Fitting a nanobody to a TIGR02301 family protein

A helical surface that mixes greasy and charged side chains poses a double problem: a binder must cover the nonpolar patches without burying charges that lack partners. Here that surface belonged to a TIGR02301 family protein from an unclassified Oceanicaulis, possibly just one domain of it. All structures and binding effects were computed, and none was tested experimentally.

Target sequence: MRPLILAFGLMLAFAPLGEAQKLVRPPEYQDPYPVESLARVMGEMHYLDFACKGRQSQAWRDAMVELLDHEAPTRGGYRQRLVDRFNEGFRIQERRSPRCGAEEEMVRQTLAIEGEALSEQLRRTYLQ

Starting nanobody: QVKLEESGGGSVQAGGSLRLSCAASGHFYVNSAMGWFRQVPGKEREGVARILPSPGVTWYADSVRDRFTISQDNAKNTVYLQMNSLKLEDTAIYYCTLAYYSSSRSRGVQIVWGQGTQVTVSS

Backbone model:
């Protein structure tokens, strides 16, 4: 049930993993729907890869498939909702159209911090 | 609703130094990244320096590496750009930026731009 937390952290290998878990999002913040929010973050990341790394980049789509298989393995409303959140995230960044390079990297790093915070929230929930 | 106020721009001779400041006011920004971009009229805006909110991981454009230093004072919600060994090519309008994730509405990353401050380097 929790490999996506580890996979998301591994996808962020260039982030400051050594101090990542006490990070930018203090423990007092809790997202009410962290799996949906994580799907949205993945969609935003996918747009950045699509726009700036090449249209054939599939890393975030593959990560999203893994999320779906672990959190919503059965077809149904919840699985569809997670897909909708991913697509929503993609459209958010498409509308903003950050320039590739320094602006896109600033957005990407902000998304990585949020994704790590959501993953840490999920880890705490599942290990309790 | 985040506002950015840049200061510290001006004129300086080549080889001189300036320190830009950018104060953020408004909403909570604990997961914000702050940075500086610059624009020469008629050219595309380019990134100069960026600092992550924790632990202060920095990035610099190759053209300014080892001459510019970005730092922050979280107690005052302020980021600084120390610019040393200034060159004619550093003449530009410098913009402070702040990027943050709006988790309350899942609106994604928001980027706020300052109004810009002129830096002019003369020989």
């Amino acid at each position: 049930m929790r490999p996506l937390i580890l996979a998301f952290g591994l996808m962020l290998a260039f982030a400051p993993l050594g101090e990542a878990q006490k990070l930018v999002r203090p423990p007092e913040y809790q997202d009410p729907y962290p799996v949906e929010s994580l799907a949205r973050v993945m969609g935003e990341m996918h747009y950045l890869d699509f726009a700036c790394k090449g249209r054939q980049s599939q890393a975030w789509r593959d990560a999203m498939v893994e999320l779906l298989d672990h959190e919503a393995p059965t077809r149904g409303g919840y699985r569809q909702r997670l897909v909708d959140r991913f697509n929503e995230g993609f459209r958010i960044q498409e509308r903003r159209s950050p320039r590739c390079g320094a602006e896109e990297e600033m957005v990407r790093q902000t998304l990585a911090i949020e994704g790590e915070a959501l993953s840490e929230q999920l880890r705490r929930t599942y290990l309790q | 609703q985040v506002k950015l106020e840049e200061s510290g721009g001006g004129s300086v001779q080549a080889g001189g130094s300036l320190r830009l400041s950018c104060a953020a006011s408004g909403h909570f920004y604990v997961n914000s990244a702050m940075g500086w971009f610059r624009q020469v009229p008629g050219k595309e805006r380019e990134g100069v320096a960026r600092i992550l909110p924790s632990p202060g991981v920095t990035w610099y454009a190759d053209s300014v590496r080892d001459r510019f230093t970005i730092s922050q004072d979280n107690a005052k919600n302020t980021v600084y750009l120390q610019m040393n060994s200034l060159k004619l090519e550093d003449t530009a309008i410098y913009y402070c930026t702040l990027a943050y994730y709006s988790s309350s509405r899942s609106r994604g990353v928001q980027i706020v731009w300052g109004q810009g401050t002129q830096v002019t380097v003369s020989s």

Residues were numbered sequentially along each chain, not by an antibody scheme. At the start, binder A33, F37, R50, T97 and A99 surrounded target M106, while the CDR3 loop laid Y101, V109 and I111 against neighboring helical residues. Each mutant was made from the best design so far and compared with it.

Mutant 1. With N to D at position 31, in CDR1, predicted affinity fell. The asparagine had only grazed target V24, I113 and E114, whereas the aspartate formed a salt bridge with target R25. However, the binder shifted, losing contacts from F37, L52 and W59 to target E103, Q109 and A102, respectively. The new ion pair apparently did not repay those losses.

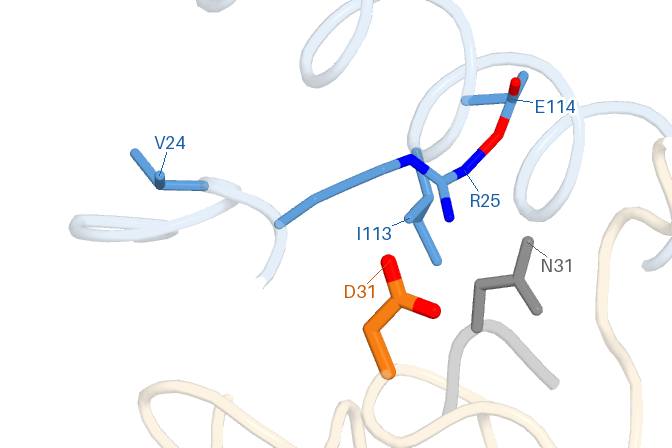
N to D at position 31 near target V24, R25, I113 and E114, with the old side chain gray, the new one orange and target residues blue. Here and below, any dashes link polar atoms that lie close in one sampled model; some don't hold up in repeat predictions, and the text doesn't count them.

Mutant 2. Combining L to F at position 52 with S to R at position 106 was expected to reduce affinity. In CDR2, the phenylalanine kept leucine's contact with target Q109 and added I113. Position 106, in CDR3, only brushed target I92 either way. The binder moved, perhaps to accommodate the extra bulk.

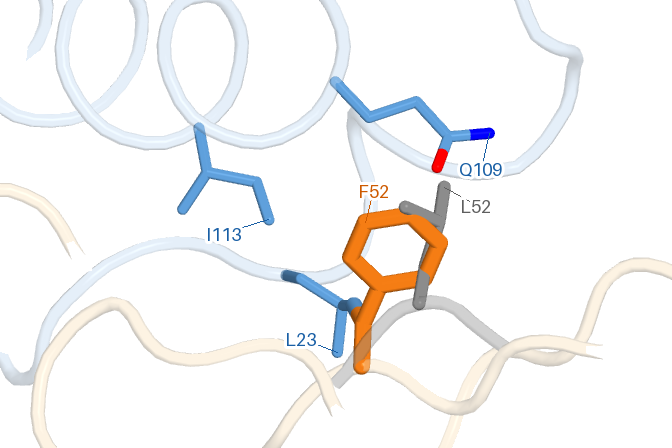
L to F at position 52, with target L23, Q109 and I113.

Mutant 3. V to I at position 109 and I to W at position 111 together ranked far lower, with no reliable binding arrangement. Binder V109 had nestled against target V107, T110 and L111 while hydrogen bonding through its backbone to E44 and R96. Binder I111 had touched target E103 and V107. Enlarging both CDR3 residues may have overfilled a close fit.

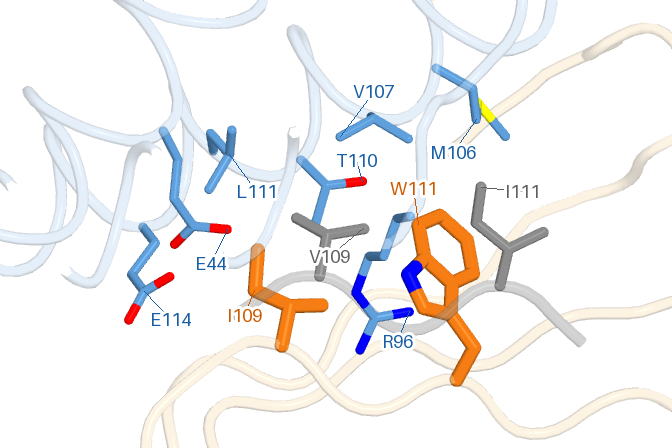
V to I at position 109 and I to W at position 111, with target E44, R96, M106, V107, T110, L111 and E114.

Mutant 4. The mutant carrying L to R at position 52 and G to L at position 108 was predicted to bind worse. The arginine retained target Q109, reached I113 and paired with E116, while the CDR3 leucine leaned on target I92. These gains came with a shifted binder and did not explain the decline.

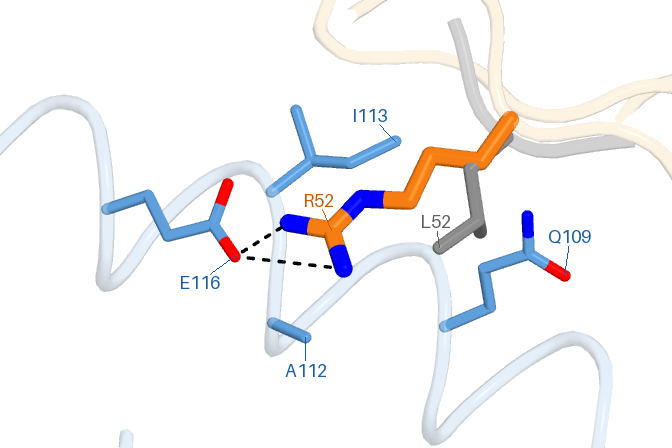
L to R at position 52 near target Q109, A112, I113 and E116, with the old binder laid onto the new pose.

Mutant 5. After A to K at position 33 and Y to H at position 101, predicted affinity fell sharply. No dependable complex emerged. The CDR1 alanine had rested on target M106, and the tyrosine on target V41, L111 and E114. A charge beside methionine or a smaller, more polar ring beside leucine could each have been costly.

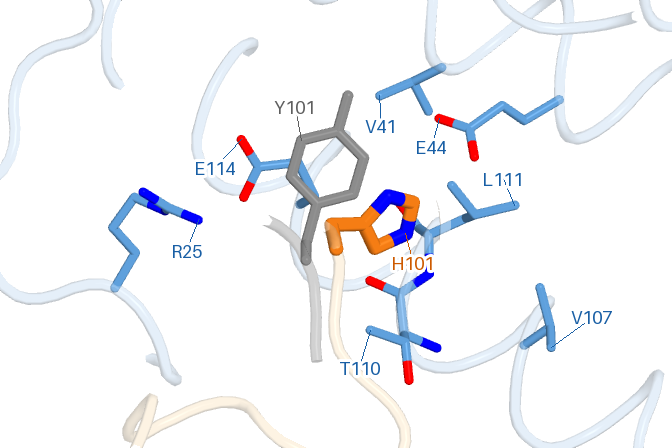
Y to H at position 101, laid onto the earlier pose, with target residues including V41, L111 and E114.

Mutant 6. R to K at position 50, paired with Y to V at position 101, ranked far lower and left the placement uncertain. The CDR2 arginine had covered target M106 and hydrogen bonded to Q109 and the A102 backbone. Lysine keeps the charge but lacks arginine's broad array of donors, and valine lacks tyrosine's reach. Either loss might have mattered.

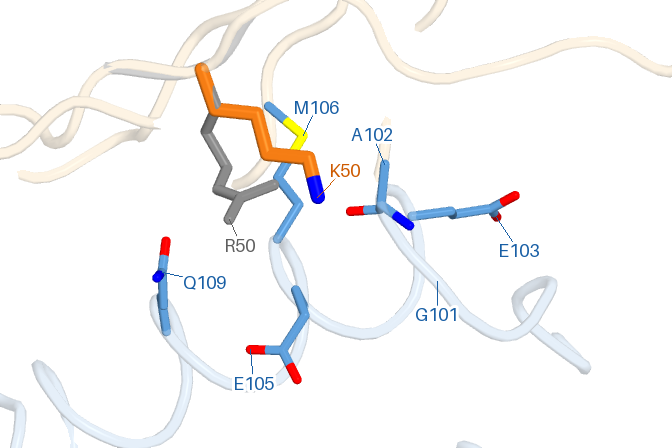
R to K at position 50, laid onto the earlier pose, with target residues including A102, M106 and Q109.

Mutant 7. With P to R at position 53 and S to R at position 103, predicted affinity rose. In CDR3, R103 kept serine's contact with target Y29 and added a salt bridge to E114, plausibly because it was long enough to serve both. In CDR2, proline had skimmed target I113, but R53 found no lasting partner. Binder R107 also settled against target R40. Neither substitution was tested alone, and both were carried forward.

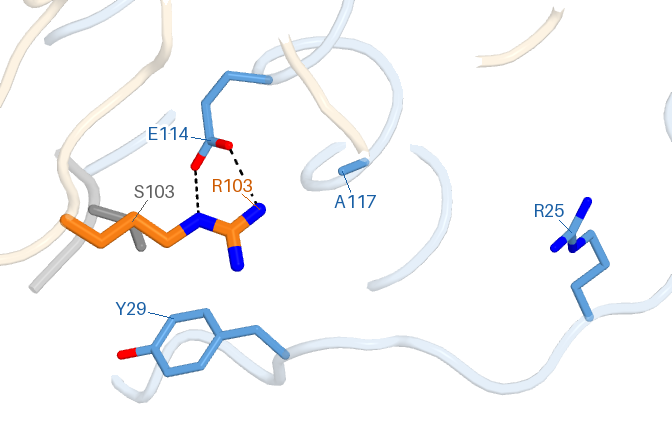
S to R at position 103, with target R25, Y29, E114 and A117.

Mutant 8. R to V at position 103 with G to R at position 108 was predicted to bind worse. The valine gave up target Y29 and E114 and merely grazed V24. Glycine had been near target E44, but the new arginine made no consistent contact. The binder shifted, and its Y101 left target V41. The result was consistent with a useful ion pair at 103, although position 108 could have contributed.

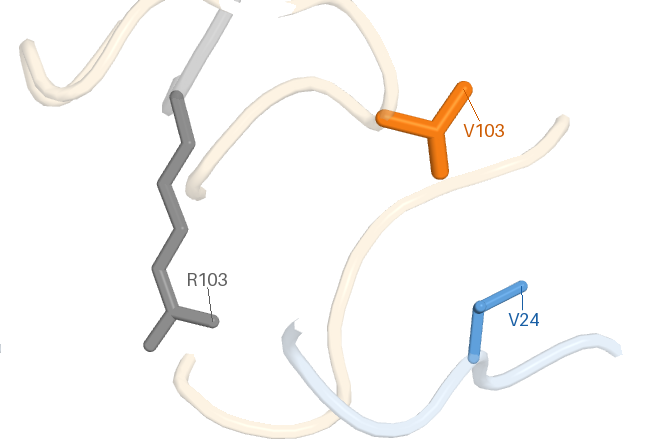
R to V at position 103 near target V24, with the old binder laid onto the new pose.

Mutant 9. N to D at position 31, now in the background containing R53 and R103, was expected to enhance affinity. Both asparagine and aspartate lay against target I113, so the contacts offered no explanation. The substitution was kept. Its reversal from mutant 1 showed that a predicted effect can depend on the surrounding sequence.

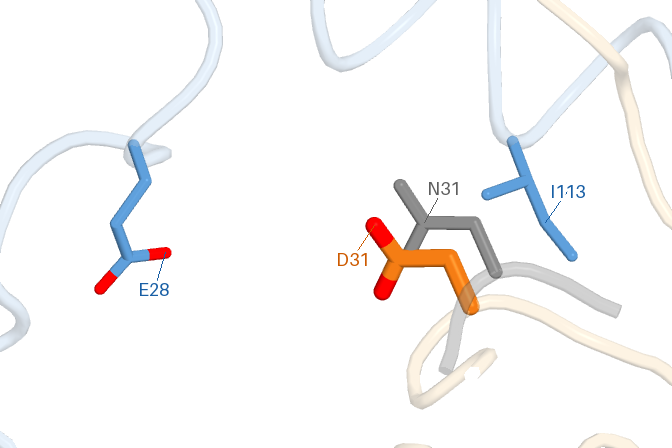
N to D at position 31, with target E28 and I113.

Mutant 10. Y to S at position 29 ranked far lower, and the complex could not be modeled with confidence. This binder tyrosine had no persistent target contact, so lost interface packing did not account for the result. Its ring may instead have supported the shape of CDR1.

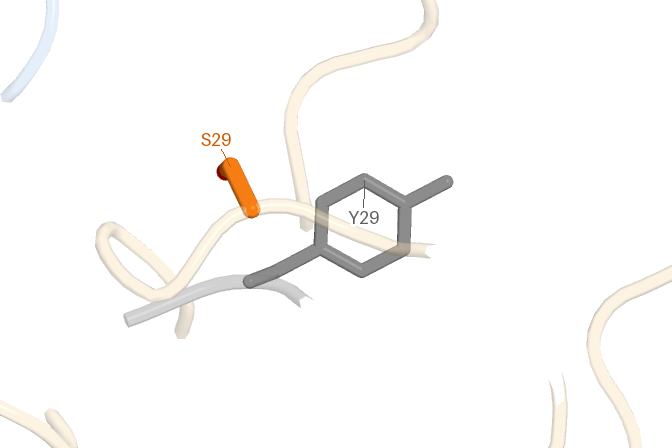
Y to S at position 29, laid onto the earlier pose, with no target residue close enough to draw.

Mutant 11. Predicted affinity fell steeply with R to T at position 107 and I to F at position 111. The CDR3 arginine had formed a salt bridge with target D31, despite lying beside the like-charged R40. Threonine lost both contacts and made a backbone hydrogen bond to target R96. The phenylalanine kept target M106 and added E103 as the binder shifted. The missing ion pair and the larger side chain were both plausible causes.

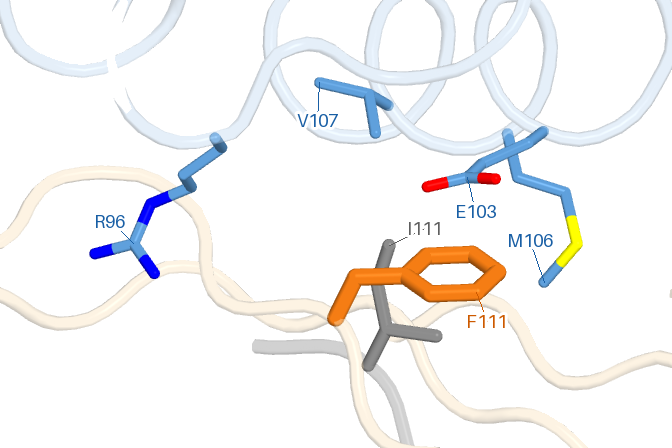
I to F at position 111, with target R96, E103, M106 and V107.

Mutant 12. F to T at position 28 left predicted affinity essentially unchanged. The CDR1 phenylalanine had no regular partner, and threonine only brushed target V24, suggesting a peripheral position. The best design so far kept its phenylalanine.

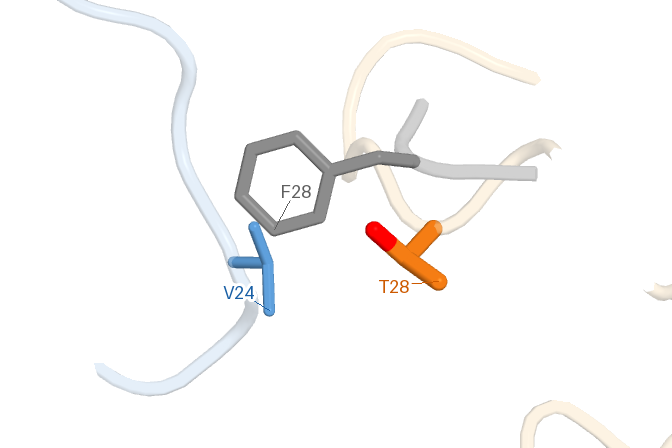
F to T at position 28 near target V24, with the old binder laid onto the new pose.

Mutant 13. Together, Y to F at position 101 and V to R at position 109 were predicted to bind far worse, and no convincing arrangement was found. Phenylalanine removed the hydroxyl from a ring that had touched target V41, L111 and E114. Arginine put a long, charged side chain where valine had fitted among target R96, V107, T110 and L111. The second change looked chemically harsher, but their effects were not separated.

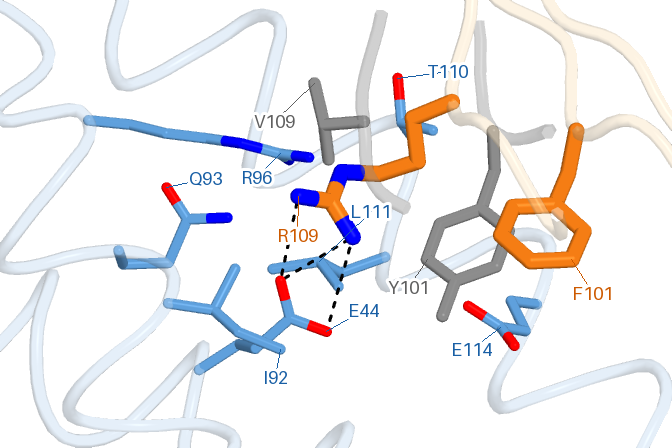
Y to F at position 101 and V to R at position 109, with target residues including R96, T110, L111 and E114.

Mutant 14. R to S at position 50 plus R to H at position 107 was expected to reduce affinity greatly. Binder R50 had lain against target E105 and M106 and hydrogen bonded to Q109, which serine scarcely reached. Histidine lost the salt bridge to target D31 and only skimmed R40. The binder moved, and its own D31 left target I113. Both replacements were probably too short to maintain the polar contacts.

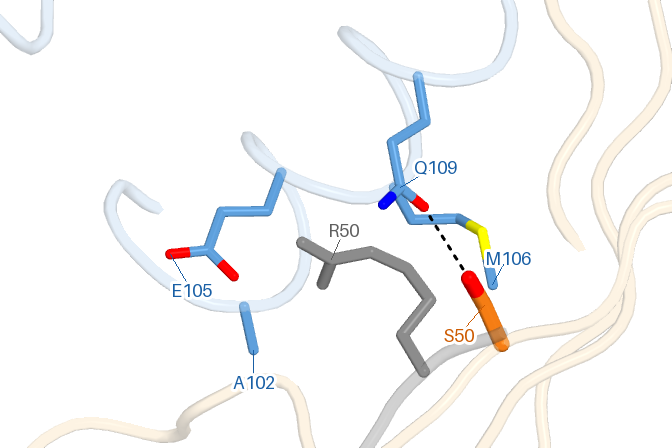
R to S at position 50, with target A102, E105, M106 and Q109.

Mutant 15. D to L at position 31 and Y to L at position 100 gave a mutant that ranked far lower, without a trustworthy pose. The aspartate had touched target I113, while the CDR3 tyrosine had only grazed T110. Those modest contacts did not explain so large a drop, and altered loop shape was one possibility.

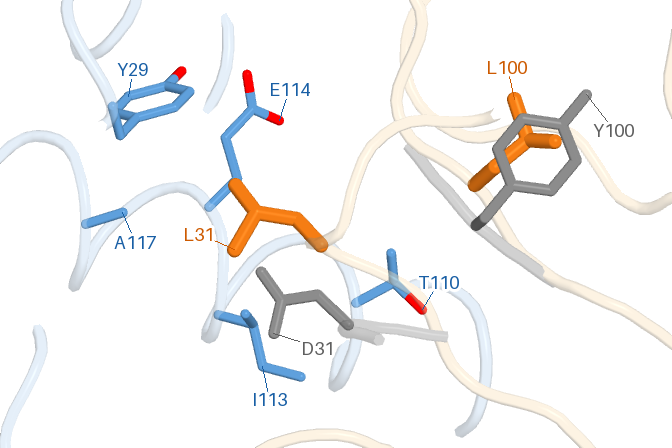
D to L at position 31 and Y to L at position 100, with target Y29, T110, I113, E114 and A117.

Mutant 16. The combination of A to V at position 33 and I to L at position 111 was predicted to bind better. Alanine no longer made steady contact in this background, whereas valine reached target M106 and Q109. The leucine traded target M106 for E103, and binder R50 also released M106. A small nonpolar addition may have filled the space beside the methionine, though neither substitution could be credited alone. Both were retained.

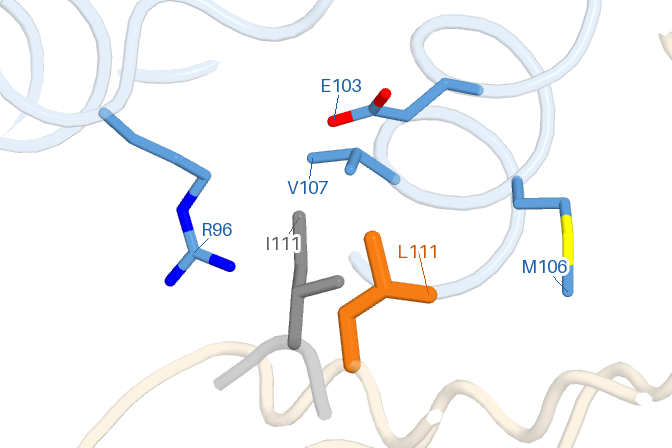
I to L at position 111, with target R96, E103, M106 and V107.

Mutant 17. With D to F at position 31 and L to K at position 52, predicted affinity fell. Both positions still touched target I113, but phenylalanine could not keep the salt bridge that aspartate by then made with target R25. Lysine gained no partner, and binder R50 lost its hydrogen bond to target Q109. These polar losses offered a likely explanation.

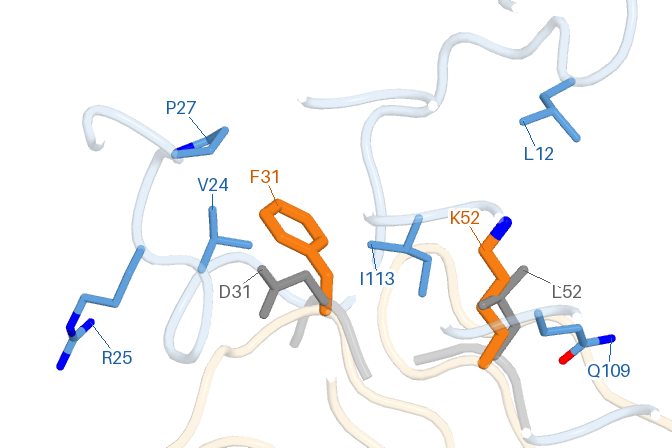
D to F at position 31 and L to K at position 52, with target residues including R25, Q109 and I113.

Mutant 18. S to I at position 54 with Y to H at position 101 ranked far lower. In CDR2, isoleucine met target V24, where serine had only brushed K22. Histidine kept target E114 but exchanged L111 for Y29. The binder shifted, breaking the salt bridges from its R103 to target E114 and from its R107 to target D31. New backbone hydrogen bonds to target E44 and R96 apparently did not compensate.

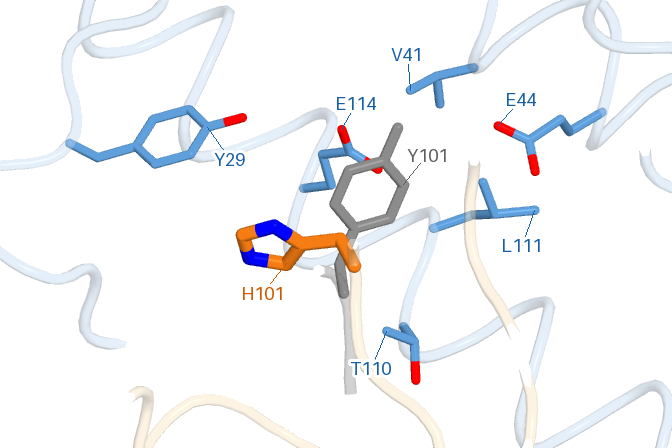
Y to H at position 101, with target Y29, V41, E44, T110, L111 and E114.

The best design overall was mutant 16, which carried D31, V33, R53, R103 and L111. It ranked far higher than the starting nanobody, and its interface was predicted with confidence.

Final nanobody: QVKLEESGGGSVQAGGSLRLSCAASGHFYVDSVMGWFRQVPGKEREGVARILRSPGVTWYADSVRDRFTISQDNAKNTVYLQMNSLKLEDTAIYYCTLAYYSRSRSRGVQLVWGQGTQVTVSS

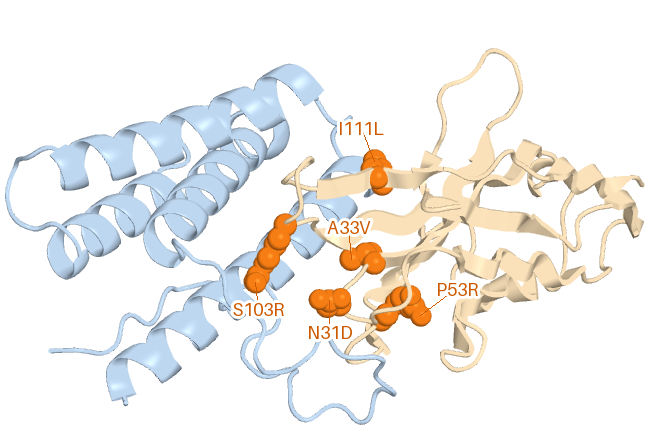
The whole final complex, with the target pale blue, the binder pale orange and side chains that differ from the start as orange spheres.

The predictions favored a closely fitted nonpolar core. Binder V33, F37, T97 and A99 covered target M106, and Y101 and the compact V109 shared target L111. Leucine suited binder position 52 beside target I113 and position 111 beside target E103. Around this core, the models favored long polar side chains with specific partners: binder R50 with target Q109, R103 with target E114 and Y29, and R107 with target D31 and S37. Binder D31 paired with target R25, although aspartate was favored there only after other substitutions.

The predictions argued against aromatic bulk at binder position 111, positive charge at 33, 52 or 109, shortening the arginines at 50, 103 and 107, and replacing Y101. Most of that evidence came from paired substitutions and was therefore suggestive. They also favored keeping binder Y29, even when it made no steady contact, and preserving the overall pose over adding an isolated salt bridge.